# A minibinder for an Lrp/AsnC ligand binding domain

Our target was an Lrp/AsnC ligand binding domain-containing protein from unclassified Theionarchaea.

Target sequence: MLAFLLLVCEPGTEKELVKDLQHYEEITEMFVLYGEYDVVGKVEAPDLDRLNELIFEVRQHRNIRMTRTLIVMEG

Starting binder: SGSSEVIQFVLSLWKEAKENGEDFAAAIEANRDKIKELLREEGPEAEAEFQLLLALAIILAKDNPELAQEVREILEEIYEEAQ

Every structure and every effect on binding here was a computed prediction, not a measurement.

## Helix 3 and the target's strands

We begin with three binder swaps: Q8→N, L52→R and A55→E. With these in place, predicted engagement was far worse than for the starting binder, which remained the working design. In helix 1, Q8 had hydrogen-bonded to the backbone of the target's I71. In helix 3, L52 had rested against the target's L6 and Y37, and A55 had grazed its L33. The variant could not be placed reliably, perhaps because two charged side chains now faced a largely hydrophobic patch.

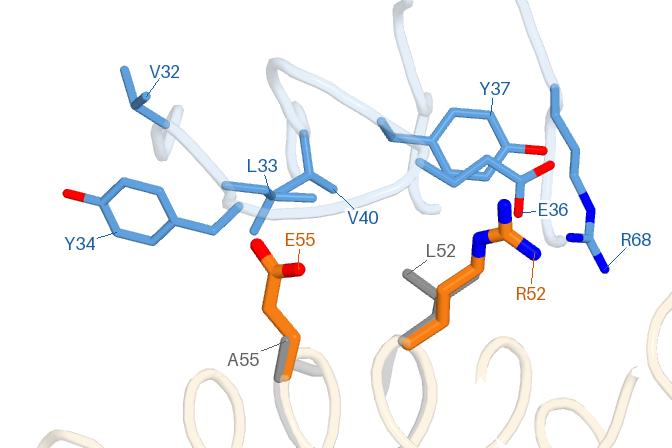
Binder swaps L52→R and A55→E laid onto the earlier pose, with old side chains gray, new ones orange and target residues, including L33, Y37 and R68, blue. These views use one predicted model apiece and draw its polar contacts as dashes; the discussion ignores those that don't recur across predictions.

Next came S1→R, G2→Q and K62→Y, and the computed verdict was a severely impaired binder. S1 and G2 had only brushed the target's R68, while K62, just beyond helix 3, had lain against its F31 and formed a salt bridge with its E29. No dependable binding geometry emerged. Tyrosine cannot supply lysine's positive charge, which offered one possible explanation.

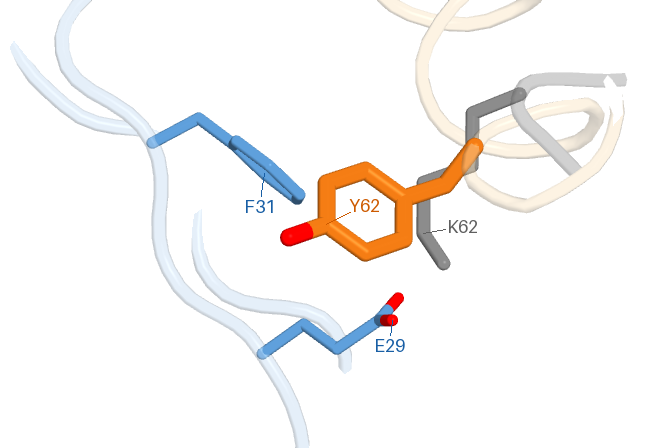
Binder swap K62→Y beside target residues E29 and F31.

L52→V and A55→I, applied together, yielded a tighter predicted binder and became the working design. The smaller V52 kept contact with the target's L6 but gave up its Y37, while I55 reached across the target's L6, L33, Y37 and V40. The binder's I7 and L56 also gained the target's L70, and its Q8 met the target's M73. Moving bulk one turn along the helix seemed to fill the hydrophobic surface better.

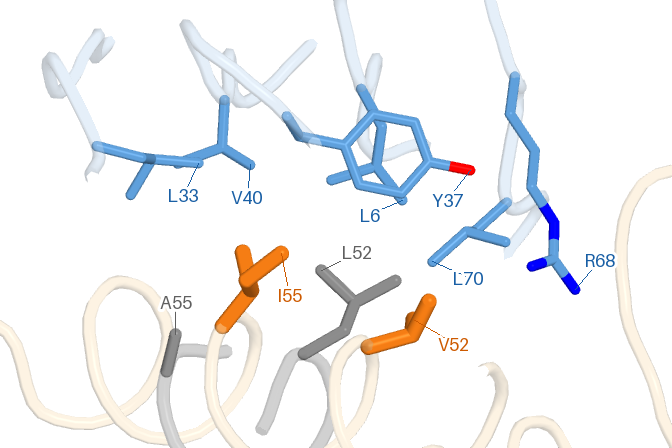
Binder swaps L52→V and A55→I among target residues L6, L33, Y37 and V40.

With S3→N and I59→M added, the target was again engaged better in the prediction, and both swaps were carried forward. Where S3 had made only glancing contact, N3 settled against the target's L70 and I71 and hydrogen-bonded to the I71 backbone, as the binder's Q8 lost its own bond there. Flexible M59 covered much the same ground as isoleucine had: the target's F4, F31, V40 and K42. The contacts changed more at position 3, but neither swap was tested alone.

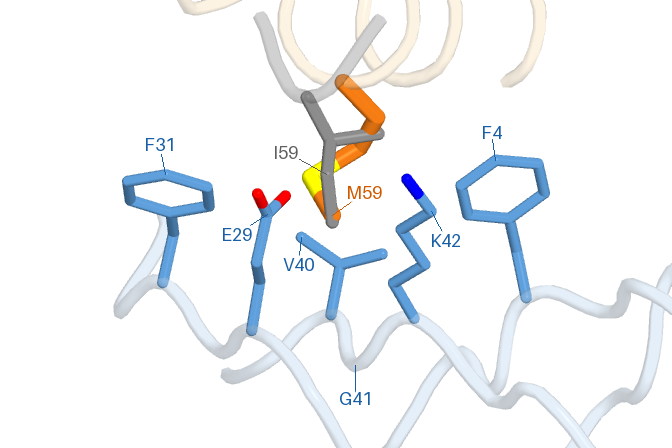
Binder swap I59→M against target residues F4, F31, V40 and K42.

For S1→G, G2→D and M59→E, the verdict was much weaker predicted binding, with no trustworthy pose. S1 had lacked a steady partner, and G2 had bonded through its backbone to the target's R68. The likeliest trouble was at binder position 59, since burying glutamate against the target's F4, F31 and V40 would mean stripping water from a charge.

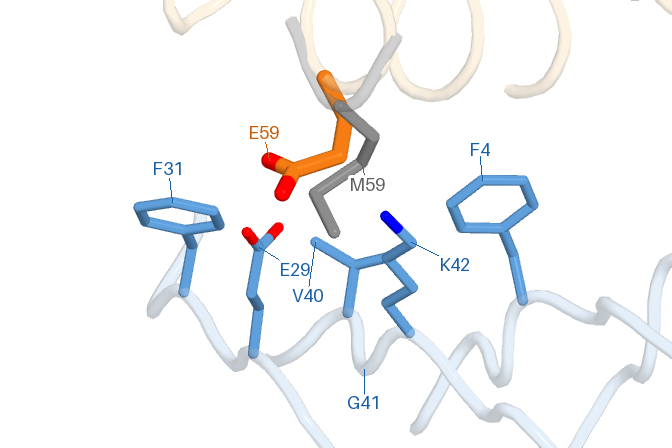
Binder swap M59→E laid onto the earlier pose, near target residues F4, E29, F31 and K42.

Now consider L11→M, V52→M and I55→F. Applied to the working design, they yielded a far looser predicted binder whose placement was uncertain. L11 had touched the target's V72, and V52 and I55 had shared the patch around its L6. All three replacements were hydrophobic, so shape may have been the problem: two enlarged neighbours on one helix face could have crowded the interface.

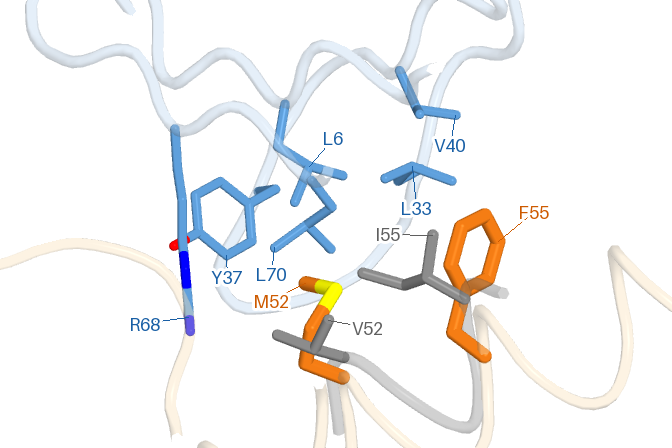
Binder swaps I55→F and V52→M near target residues L6, L33, Y37 and V40.

## The N-terminal loop, helix 1 and the supporting scaffold

With G2→Y and I58→R in place, modelled engagement was worse, and the working design stood. Binder position 2 traded its backbone bond to the target's R68 for a hydrogen bond to the target's N52 and contact with its I71. I58 had had no steady partner, whereas R58 skimmed the target's F31, V32 and L33. The binder's V52 also gained the target's L70. These contacts did not explain the decline.

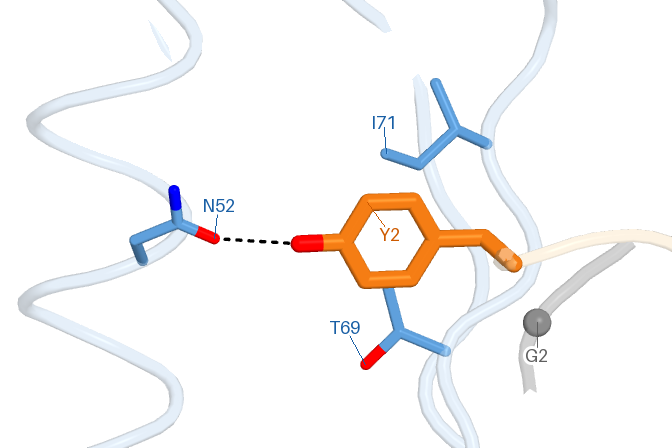
Binder swap G2→Y beside target residues N52, T69 and I71.

The variant with S1→I, N3→A and K15→M was judged a much poorer binder in the prediction, and gave no reliable complex. S1 had had little to lose, but N3 had held the backbone of the target's I71, and K15 had bonded to the backbone of its M73 and paired with its E74. Neither alanine nor methionine offers an equivalent polar group, which plausibly contributed.

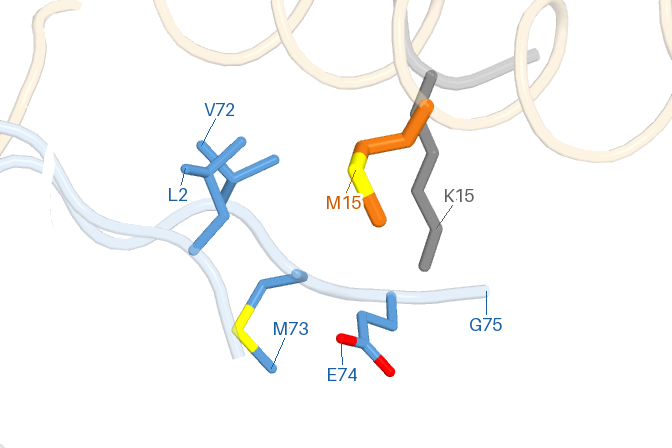
Binder swap K15→M near target residues V72, M73 and E74.

D23→N, A27→L and A61→V, applied in a loop, helix 2 and helix 3 respectively, yielded tighter predicted binding and joined the working design. None of these positions touched the target steadily, before or after. Yet the binder's W14 moved from the target's L2 to its V72 and M73, and the binder's K15 lost its salt bridge to the target's E74 while gaining a bond to the V72 backbone. The binder's N3 also let go of the target's L70. The benefit was presumably indirect, perhaps through how the helices sat together.

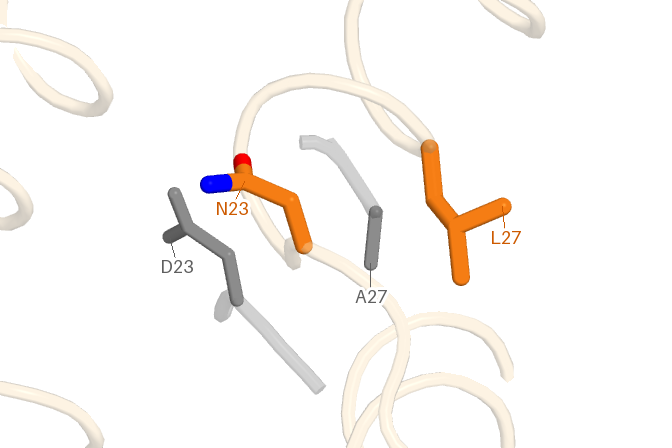
Binder swaps D23→N and A27→L, with no target residue close enough to be drawn.

With L11→A and L60→K in place, predicted engagement fell sharply, leaving no credible pose. Both leucines had contacted the target's V72, and L60 had also met its F4. Shrinking one and charging the other probably undermined a shared hydrophobic contact.

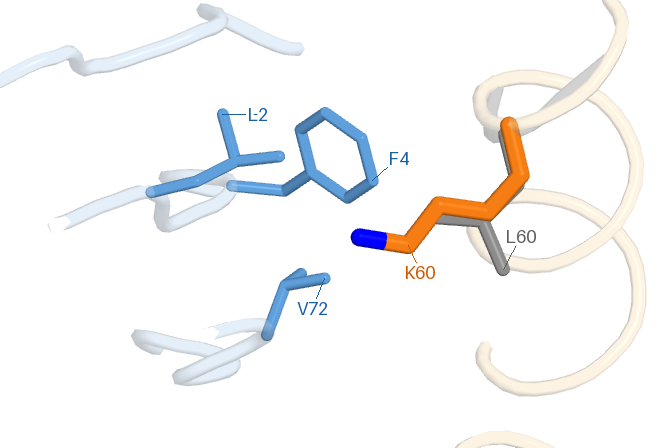
Binder swap L60→K laid onto the earlier pose, near target residues L2, F4 and V72.

For G2→Y with K18→E, the computed verdict was a roughly equivalent binder, so the working design stayed. Y2 again replaced glycine's bond to the target's R68 with one to its N52, this time lying against its T69 and I71. Binder position 18 had no steady contact with either charge. The new interactions may simply have balanced the old one.

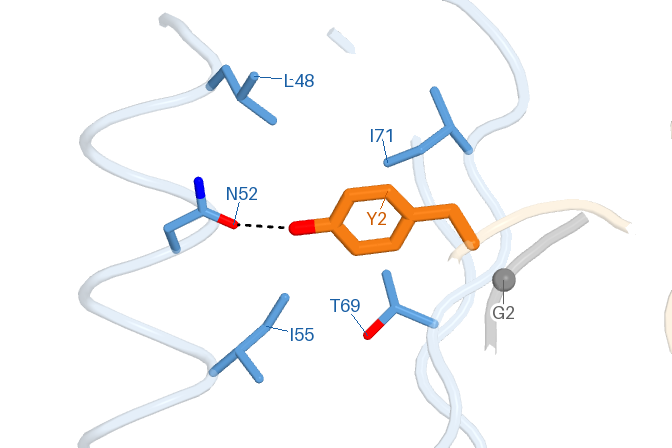
Binder swap G2→Y among target residues L48, N52, T69 and I71.

What about G2→Y, I7→V and I58→R together? They yielded a tighter predicted binder, and all three were kept. In place of glycine's backbone bond, Y2 bonded to the target's N52 and nestled against its L48 as well as its T69 and I71. The binder's N3 gained packing against that same I71. V7, like isoleucine before it, only grazed the target's R68 and L70, and R58 just reached its L33.

Recall that G2→Y with I58→R had fared worse earlier. The smaller V7 may have let the loop settle, but the working design had also acquired three scaffold swaps in between, so we cannot credit valine alone.

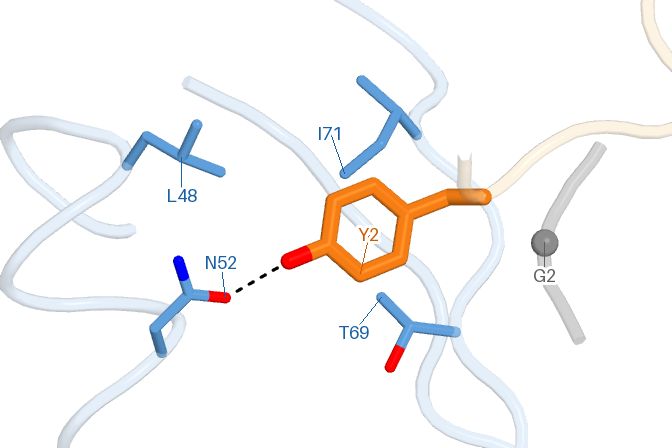
Binder swap G2→Y with target residues L48, N52, T69 and I71.

## The hydrophobic centre and its polar edges

With N3→D, Q51→S and L56→F in place, the target was engaged far less well in the model. D3 lost asparagine's hold on the target's I71, and aspartate's side chain cannot donate a hydrogen bond as an amide does. S51 still only brushed the target's E36, and F56 kept leucine's partners, the target's F4 and L70. Elsewhere, the binder's Y2 lost the target's L48 and I71, and its I55 lost the target's Y37. A released loop, a bulkier centre or both could have been responsible.

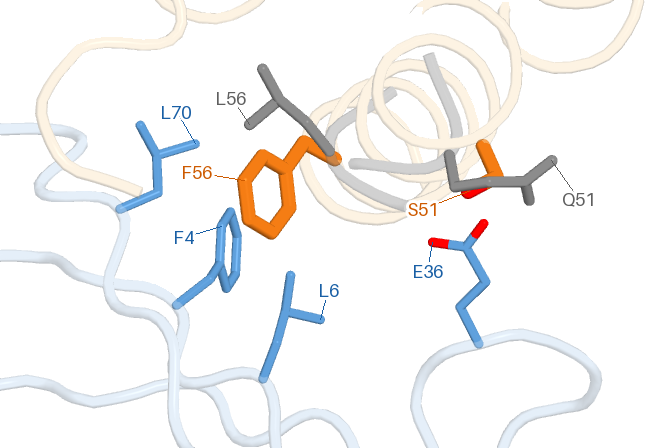
Binder swaps L56→F and Q51→S near target residues F4, L6, E36 and L70.

The verdict on I55→M with L60→V was greatly impaired predicted binding, without a convincing pose. I55 had spanned the target's L6, L33, Y37 and V40, and L60 had leaned on its F4. Conservative as these swaps looked, methionine lacks isoleucine's branching and valine lacks leucine's reach, so the fit may have suffered.

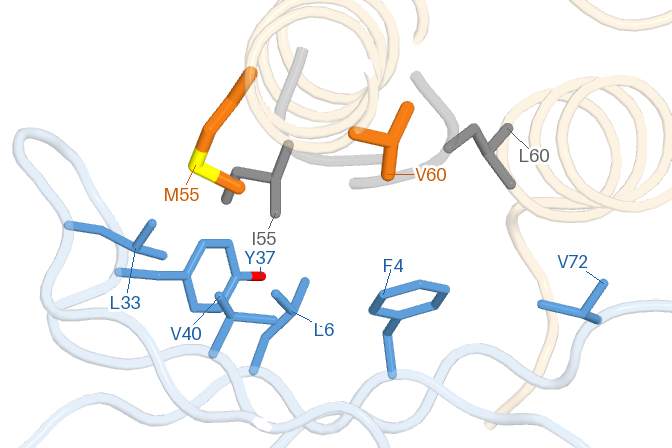
Binder swaps I55→M and L60→V among target residues F4, L6, L33, Y37 and V40.

N3→K and K62→L, applied to the working design, yielded a far looser predicted binder. K3 lost the hold on the target's I71, while L62 stayed against its E29 and F31 without a salt bridge. The binder's Y2 again left the target's L48 and I71, and its K15 lost the bond to the target's V72. New contacts from binder residues V7 and W14 to the target's L70 and L2, respectively, apparently did not compensate.

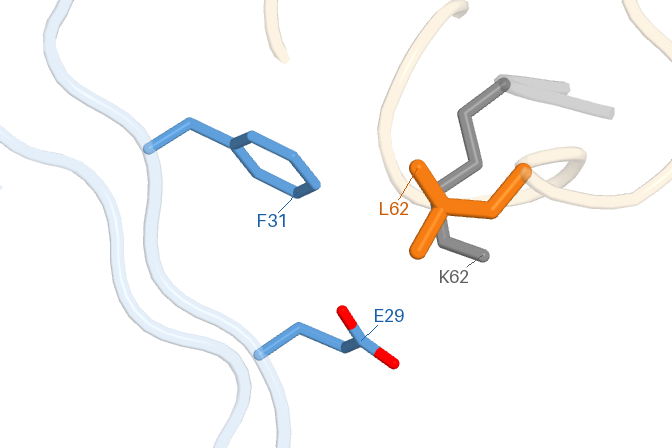
Binder swap K62→L beside target residues E29 and F31.

With Y2→W and L11→Q in place, expected engagement was much worse. Of tyrosine's partners on the target, W2 kept I71 but lost L48, T69 and the bond to N52. Q11 exchanged leucine's contact with the target's V72 for a bond to its I71 backbone. The binder's K15 also lost its bond to the target's V72, and its L56 lost the target's L70. The new hydrogen bond seemed a poor return for all that.

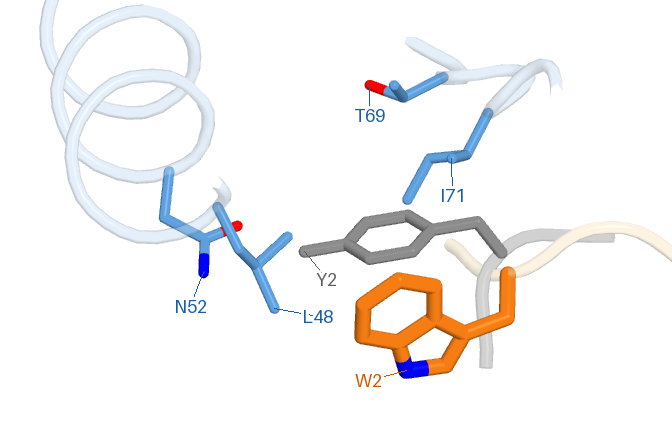
Binder swap Y2→W near target residues L48, N52, T69 and I71.

## The whole interface

The best design overall carried G2→Y, S3→N, I7→V, D23→N, A27→L, L52→V, A55→I, I58→R, I59→M and A61→V. It was predicted to bind far better than the starting binder, with a confidently modelled interface.

Final binder: SYNSEVVQFVLSLWKEAKENGENFAALIEANRDKIKELLREEGPEAEAEFQVLLILARMLVKDNPELAQEVREILEEIYEEAQ

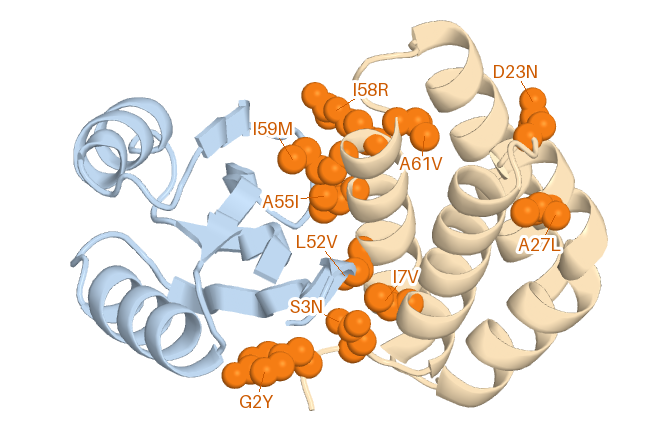
The whole final complex, with the target pale blue, the binder pale orange and side chains that differ from the start as orange spheres.

So what did this target want? At the centre, the predictions favored hydrophobic side chains of particular shapes on binder helix 3: compact V52, branched I55, and L56, M59 and L60. These covered the target's F4, L6, F31, L33, Y37, V40 and L70, while the binder's L11 and W14 covered the target's V72.

Around that centre, they favored well-placed polar groups on the binder. Y2 offered a ring and a hydrogen bond near the target's L48 and N52, N3 and K15 bonded to the backbone of the target's I71 and V72, and E49 and K62 paired with its R68 and E29.

The predictions disfavored variants that put charge into the centre, reshaped I55, replaced L11 or N3, or took the positive charge from K62. Because every variant combined swaps, those warnings apply most firmly to the combinations tried.